# Fitting an antibody to a small helical protein

One tyrosine stands out on this target: four residues from a single loop of the starting antibody crowd around it. The target is LYR motif-containing protein 5 from the fungus *Wallemia ichthyophaga*, and the binder is an antibody Fv, a heavy chain (H:) paired with a light chain (L:).

Target: MTNQNQRHAAIRLYKELHRIGRDYPNPRYEFHHKLRGMFENPQQISDKLKFLEYIKKETLSLISLAKYREMKRRYGSS

Starting design: VH: QVQLQQPGAEVVKPGASVRLSCKASGYTFTGDFMNWVKQRPGQGLEWIGNILPRLDAVNHNEKFKSKATLTADTSSSTAYMQLSSLTSDDSAVYYCARTAGPFWENQYWGQGTTLTVSS VL: DVQMTQSPASLSVSVGETVTITCRASENVGLAVAWYQQKQGKSPQLLVYAAFMLSAGVPSRFSGSGSGTQYSLKINSLQSEDFGSYYCQHMRLPSGTFGSGTKLEIK

That tyrosine is the target's Tyr29. Near it lie greasy residues (Leu35, Met38, Phe51, Ile55, Leu62, Leu65) and charged ones (Lys34, Glu58, Arg69). Binder residues carry a chain prefix and target residues do not; numbering runs sequentially along each chain, not by an antibody scheme. The effect of each swap is inferred from how a structure prediction model scores the interface, so structures and outcomes alike are computed, not measured. Each mutant is compared with the parent sequence, the best design so far.

## 1. H:Pro102 and H:Trp104

Q: In the third heavy-chain loop (CDR-H3), H: proline 102 to methionine joins H: tryptophan 104 to phenylalanine. Is the double mutant going to bind the target worse?

A: Yes, worse, by prediction, so the parent sequence stays. There, H:Pro102 nestles among Tyr24, Tyr29, Phe31, Glu58, Thr59 and Leu62, while H:Trp104 lies against Tyr54 and Glu58 and hydrogen-bonds to both. The mutant's modelled pose is too uncertain to read new contacts. Phenylalanine cannot make a side-chain hydrogen bond as tryptophan can, which may contribute, but the two swaps are not separated.

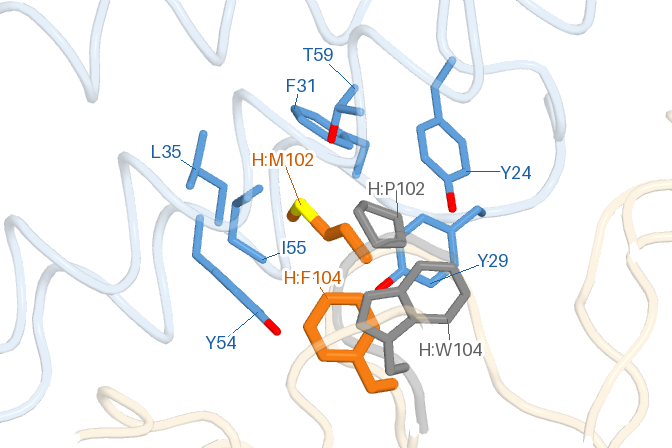
Heavy-chain P102M and W104F, with the old side chains in gray, the new ones in orange and target residues including Tyr29, Tyr54 and Thr59 in blue. Each close-up shows one of several predicted models, with close polar atoms joined by dashes; the text follows the consensus of the predictions, so the two can differ.

## 2. H:Tyr27

Q: H: tyrosine 27 to aspartate falls in CDR-H1. Is it a gain-of-affinity substitution?

A: No, predicted affinity is about unchanged, and the parent sequence stays. Neither residue has a steady contact with the target. Some contacts slip elsewhere: H:Pro102 leaves Leu62, H:Phe103 leaves Phe51 and H:Trp104 no longer rests on Glu58. The simplest inference is that this position sits too far out to matter much.

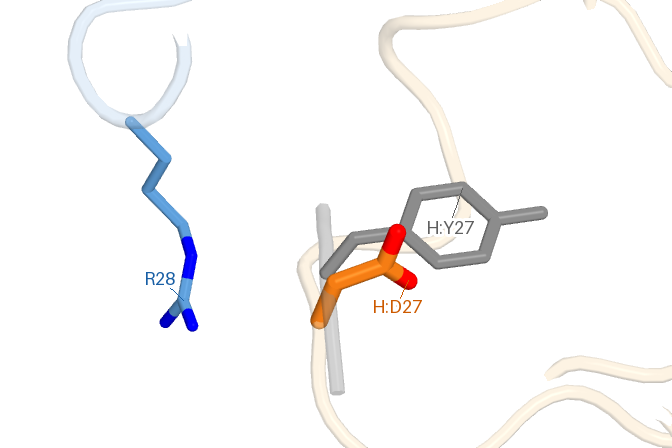
Heavy-chain Y27D, with the old binder laid onto the new pose and target Arg28 drawn.

## 3. H:Phe33 and L:Phe52

Q: I hope you don't mind my asking, but does pairing H: phenylalanine 33 to proline (CDR-H1) with L: phenylalanine 52 to threonine (CDR-L2) reduce how well the binder holds onto the target?

A: No, the predicted hold becomes firmer, and both swaps are carried forward. H:33 has no steady target contact before or after. L:Phe52 lies against Met38, Asn41 and Gln43; L:Thr52 instead hydrogen-bonds to Asn41. A small polar side chain probably suits the polar Asn41 and Gln43 better than a bulky greasy ring, though the proline's share is unknown.

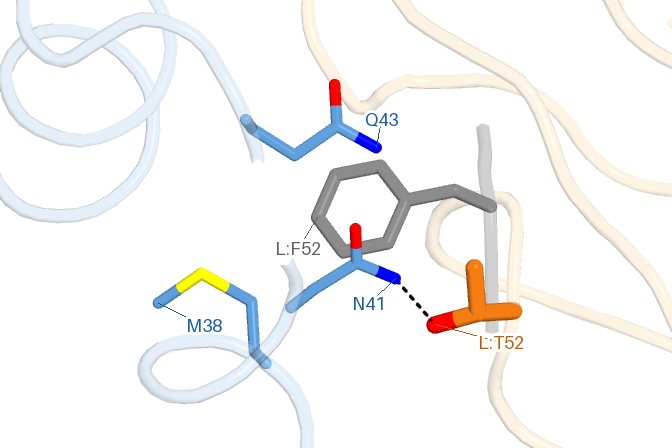
Light-chain F52T, with target Met38, Asn41 and Gln43 drawn.

## 4. L:Thr52 and L:Leu93

Q: Now L: threonine 52 to leucine comes with L: leucine 93 to phenylalanine in CDR-L3. For binding to the target, is this mutant an upgrade or a downgrade?

A: A downgrade, and a large one by prediction; the parent sequence stays. In it, L:Thr52 hydrogen-bonds to Asn41 and L:Leu93 only grazes Tyr54. The mutant's pose is too unsure to show what replaces them. Leucine cannot offer a side-chain hydrogen bond to Asn41, a plausible part of the loss, but L:Phe93 may share the blame.

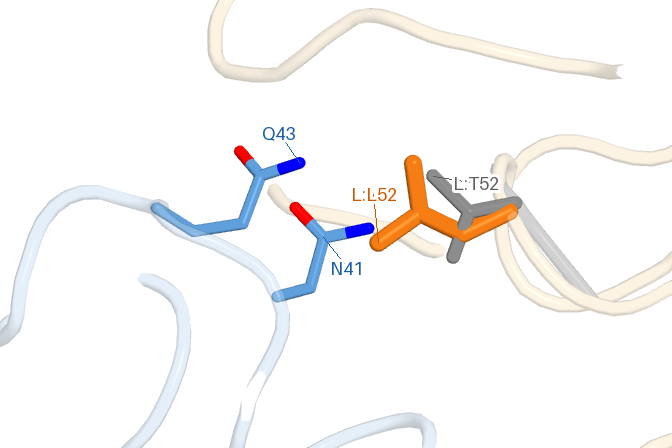
Light-chain T52L, laid onto the earlier design's pose, with target Asn41 and Gln43 drawn.

## 5. L:Gly30 and L:Tyr49

Q: Could you please describe how the mutant with L: glycine 30 to lysine (CDR-L1) and L: tyrosine 49 to phenylalanine (framework) fares against the target compared with the parent sequence?

A: It is predicted to fare worse, and neither swap is kept. L:Lys30 only skims Asp47 and Phe51, so its positive charge gains no modelled salt bridge with the aspartate. L:Phe49 settles against Lys34, which L:Tyr49 merely grazed. Meanwhile L:Leu31 loses its packing against Phe51, and that lost greasy contact may explain some of the decline.

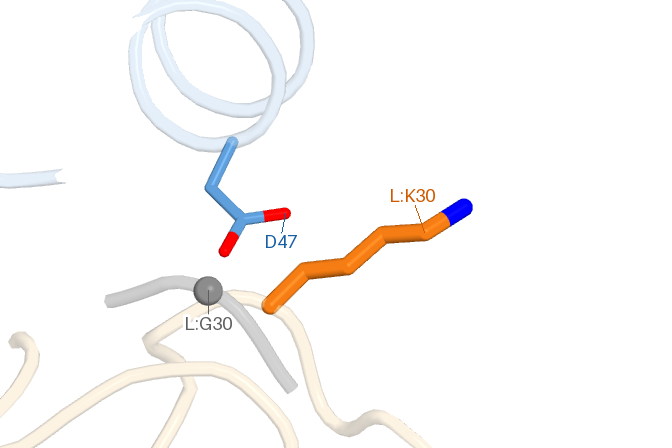
Light-chain G30K, with target Asp47 drawn.

## 6. L:Met53

Q: Is the mutant with L: methionine 53 to glutamate, in CDR-L2, going to bind the target worse?

A: Yes, worse, according to the model, and the methionine stays. L:Met53 rests against Gly37. L:Glu53 actually touches more, lying against Gly37 and Met38 and hydrogen-bonding to Asn41, while H:Trp104 loses its hydrogen bond to Tyr54. The likely cost is a negative charge set beside greasy Met38.

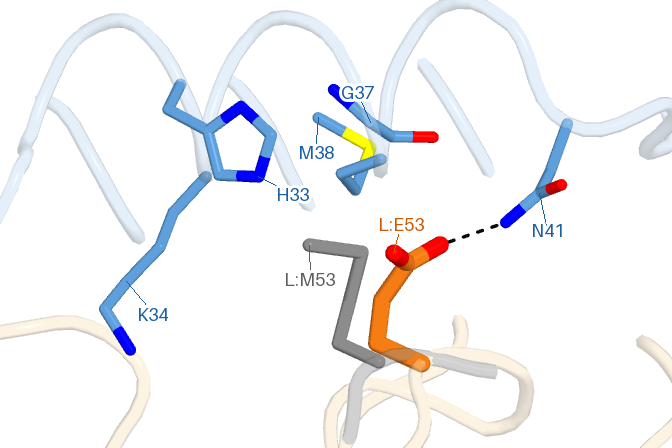
Light-chain M53E, with target residues including Gly37, Met38 and Asn41 drawn.

## 7. H:Leu52

Q: Is H: leucine 52 to tyrosine, in CDR-H2, a gain-of-affinity substitution?

A: Yes, predicted affinity improves by a large margin, and the tyrosine is carried forward. In the parent sequence H:Leu52 has no steady target contact. H:Tyr52 hydrogen-bonds to Glu58 and lies against Glu58, Leu62 and Leu65. Tyrosine probably suits this mixed patch because its ring is greasy and its hydroxyl polar. Nearby, H:Leu55 regains Leu65, and L:Ala32 and L:Arg92 now rest on Tyr54.

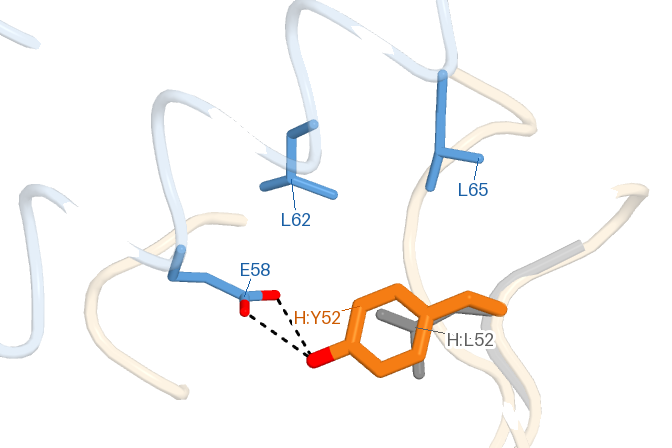
Heavy-chain L52Y, with the old binder laid onto the new pose and target Glu58, Leu62 and Leu65 drawn.

## 8. H:Arg54 and H:Leu55

Q: I hope you don't mind my asking, but do H: arginine 54 to glycine and H: leucine 55 to isoleucine, neighbours in CDR-H2, reduce how well the binder holds onto the target?

A: No, the hold is predicted to become firmer, and both swaps are carried forward. H:Arg54 sits against Arg69, like charge beside like charge; H:Gly54 has no steady contact, so relief of that repulsion is a likely reason. H:Ile55 keeps Leu65 and adds Tyr68. H:Thr28 now lies against Arg69, H:Thr30 hydrogen-bonds to it through its backbone, and H:Phe103 reaches Met38. The swaps were not tried apart.

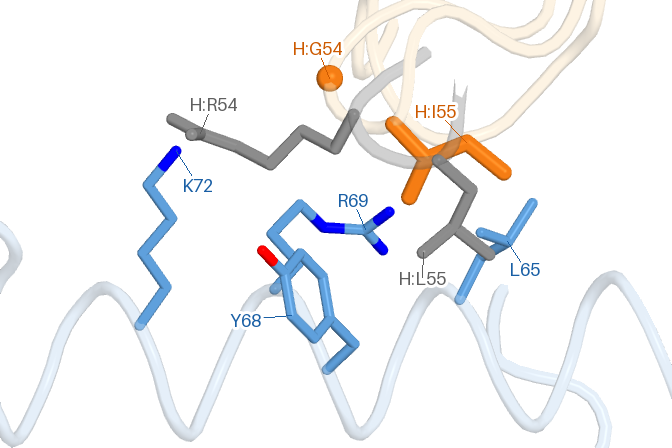
Heavy-chain R54G and L55I, with target Leu65, Tyr68, Arg69 and Lys72 drawn.

## 9. H:Tyr52

Q: With H: tyrosine 52 to asparagine, is the mutant an upgrade or a downgrade for binding to the target?

A: A downgrade, predicted to be large, so the tyrosine stays. H:Tyr52 hydrogen-bonds to Glu58 and lies against it. H:Asn52 hydrogen-bonds to Asn26 instead, in a modelled pose that differs from the parent's. Asparagine is polar but lacks the aromatic ring, which probably matters here.

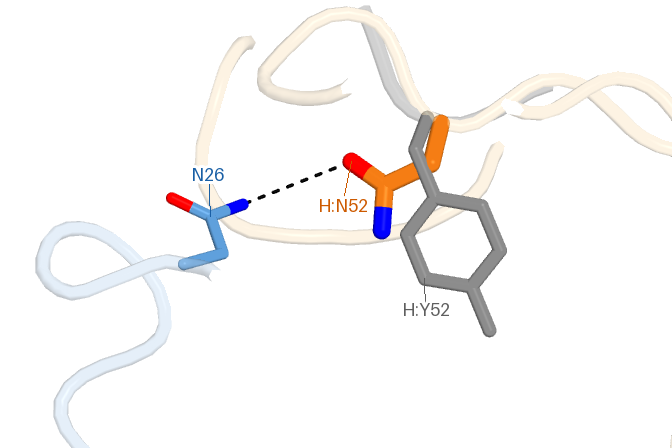
Heavy-chain Y52N, with the old binder laid onto the new pose and target Asn26 drawn.

## 10. L:Thr52 and L:Leu93

Q: Could you please describe how the mutant with L: threonine 52 to glycine and L: leucine 93 to proline fares against the target compared with the parent sequence?

A: It is predicted to fare better, and both swaps are carried forward. The bond to Asn41 survives, now made by the backbone of L:Gly52. L:Pro93 merely grazes Tyr54, where L:Leu93 made a backbone hydrogen bond, and H:Glu105 loses its salt bridge with Lys34. The contacts alone do not explain the gain, nor do they say which swap brings it.

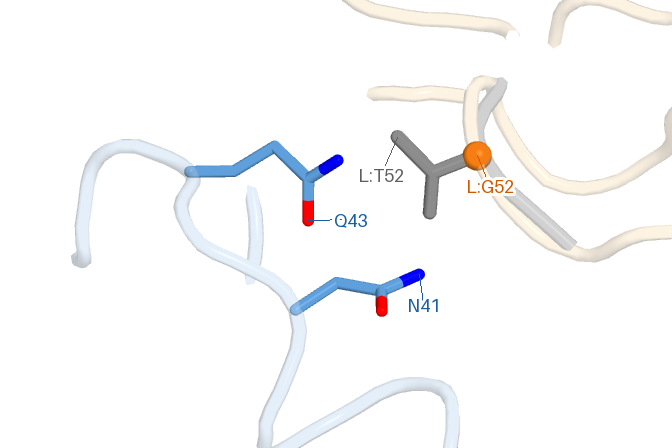
Light-chain T52G, with target Asn41 and Gln43 drawn.

## 11. H:Gly101 and H:Phe103

Q: Is the CDR-H3 mutant combining H: glycine 101 to leucine with H: phenylalanine 103 to tyrosine going to bind the target worse?

A: Yes, much worse, on the model's reckoning, and the parent sequence stays. H:Leu101 gains a backbone hydrogen bond to Tyr24 and rests on Leu62. H:Tyr103 hydrogen-bonds to the backbone of Leu35 but gives up packing against Leu35, Met38 and Phe51. H:Tyr52 also lets go of Glu58. An added hydroxyl probably sits poorly among greasy residues, though H:Leu101 may be at fault too.

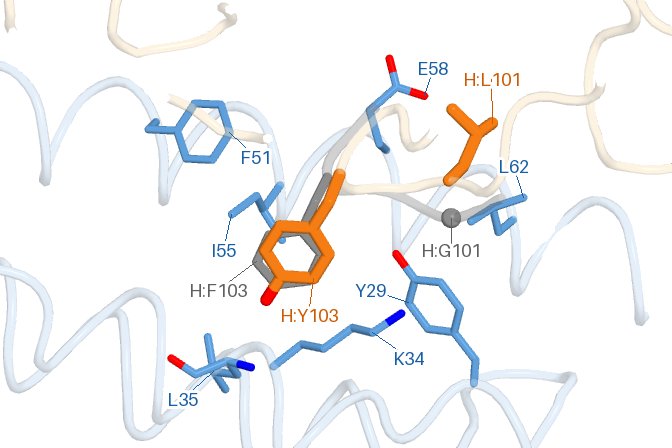
Heavy-chain G101L and F103Y, with target residues including Tyr29, Leu35, Phe51 and Leu62 drawn.

## 12. H:Ala100 and H:Glu105

Q: Taken together, are H: alanine 100 to glycine and H: glutamate 105 to glutamine, both in CDR-H3, a gain-of-affinity change?

A: No, they reduce predicted affinity sharply, and neither is kept. H:Glu105 hydrogen-bonds to Tyr29 and lies against it; H:Gln105 only skims Tyr29 and Lys34. H:Ala100 and H:Gly100 both touch the site lightly. H:Phe103 gains a backbone hydrogen bond to Tyr29, which does not rescue the mutant. Losing a negative charge near Lys34 may hurt, but the swaps are not separated.

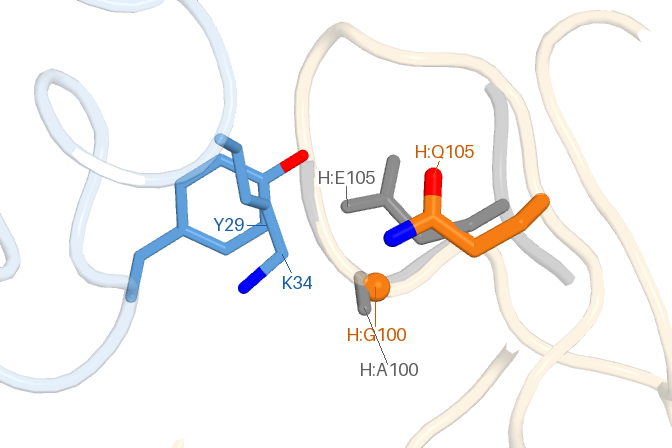
Heavy-chain A100G and E105Q, with target Tyr29 and Lys34 drawn.

## 13. H:Arg98 and L:Tyr49

Q: I hope you don't mind my asking, but do H: arginine 98 to lysine (CDR-H3) and L: tyrosine 49 to glutamine (framework) reduce how well the binder holds onto the target?

A: Yes, the predicted hold is greatly reduced, and the parent sequence stays. H:Arg98 only grazes Asn26 and L:Tyr49 only grazes Lys34; their replacements have no steady contact. L:Gly52 also loses its backbone hydrogen bond to Asn41. Such slight contacts do not account for so large a drop.

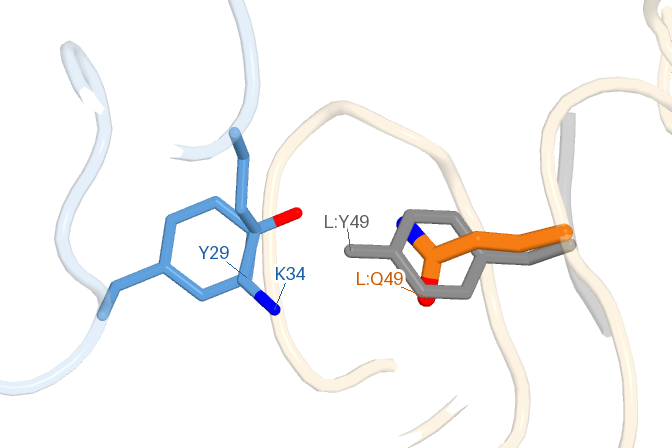
Light-chain Y49Q, with target Tyr29 and Lys34 drawn.

## 14. H:Pro102 and L:Ala32

Q: For binding to the target, is the mutant with H: proline 102 to alanine (CDR-H3) and L: alanine 32 to isoleucine (CDR-L1) an upgrade or a downgrade?

A: Neither; the model predicts a sideways move, and the parent sequence stays. H:Pro102 touches six target residues, whereas H:Ala102 keeps only Tyr24 and Thr59, adding a backbone hydrogen bond to Tyr24. L:Ile32 rests on Phe51 and Tyr54, just as L:Ala32 does. H:Glu105 regains its salt bridge with Lys34, and H:Phe103 gains a backbone hydrogen bond to Tyr29 but loses Met38. Gains and losses may simply offset.

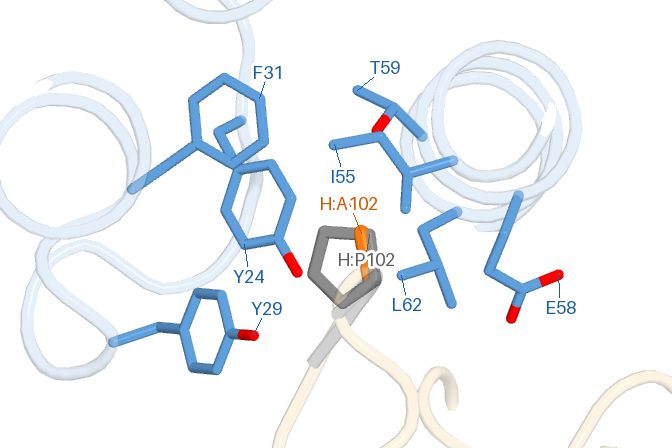
Heavy-chain P102A, with target residues including Tyr24, Tyr29, Glu58 and Thr59 drawn.

## 15. H:Ile55 and H:Phe103

Q: Could you please describe how the mutant with H: isoleucine 55 to lysine (CDR-H2) and H: phenylalanine 103 to tyrosine (CDR-H3) fares against the target compared with the parent sequence?

A: It is predicted to fare far worse, and neither swap is kept. H:Lys55 still lies against Leu65 and hydrogen-bonds to Ser61. H:Tyr103 hydrogen-bonds to the backbone of Phe31 but loses Met38 and Phe51. H:Glu105 regains its salt bridge with Lys34, while L:Met53 drops away from it. Placing polar groups against greasy neighbours is a likely cost at both positions, in shares unknown.

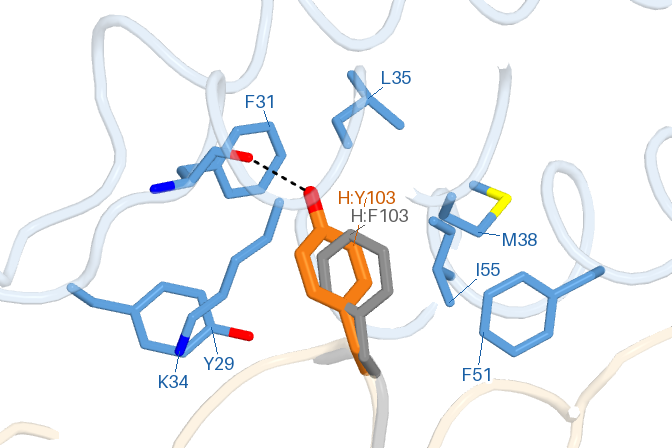
Heavy-chain F103Y, with target residues including Phe31, Leu35, Met38 and Phe51 drawn.

## The design that stands

The overall best is the mutant from section 10, predicted to bind far better than the starting design. It carries H:Pro33, H:Tyr52, H:Gly54, H:Ile55, L:Gly52 and L:Pro93.

Final design: VH: QVQLQQPGAEVVKPGASVRLSCKASGYTFTGDPMNWVKQRPGQGLEWIGNIYPGIDAVNHNEKFKSKATLTADTSSSTAYMQLSSLTSDDSAVYYCARTAGPFWENQYWGQGTTLTVSS VL: DVQMTQSPASLSVSVGETVTITCRASENVGLAVAWYQQKQGKSPQLLVYAAGMLSAGVPSRFSGSGSGTQYSLKINSLQSEDFGSYYCQHMRPPSGTFGSGTKLEIK

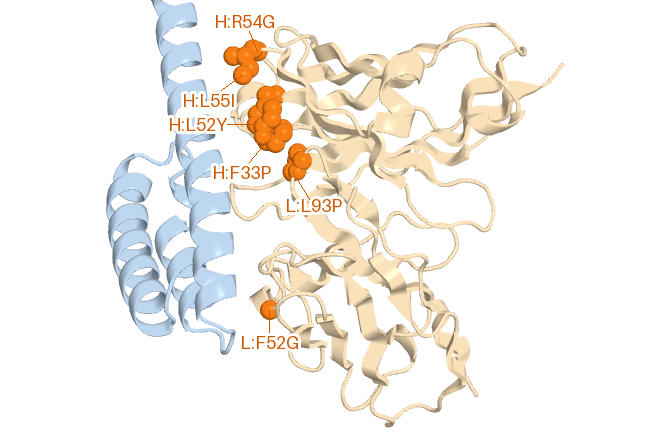
The whole final complex, target in pale blue and binder in pale orange, with side chains that differ from the start as orange spheres.

## What this target wants from a binder

The predictions favor a greasy, aromatic centre with polar contacts around it. H:103 carries the core, and phenylalanine looks best among Leu35, Met38 and Phe51; tyrosine fell far behind twice, though each time with a companion swap. H:52 gives the clearest lesson, because it was changed alone: tyrosine, ring and hydroxyl together, is favored beside Glu58, over both leucine and asparagine.

Around that core, the predictions favor a greasy residue at H:55 against Leu65, no positive charge at H:54 near Arg69, and an acid at H:105 near Tyr29 and Lys34, although paired swaps leave each of these less certain. At L:52, small residues beside Asn41 did better than bulky greasy ones, again only in pairs. L:53 is better greasy than acidic, a result from a single swap. H:102 seems to tolerate alanine, and H:27 matters little.

What to avoid, then, is like charge against Arg69, polar groups pushed into the greasy centre, and bulk beside Asn41. Nor is a new hydrogen bond a promise of tighter binding: several mutants gained one and were still predicted to bind worse.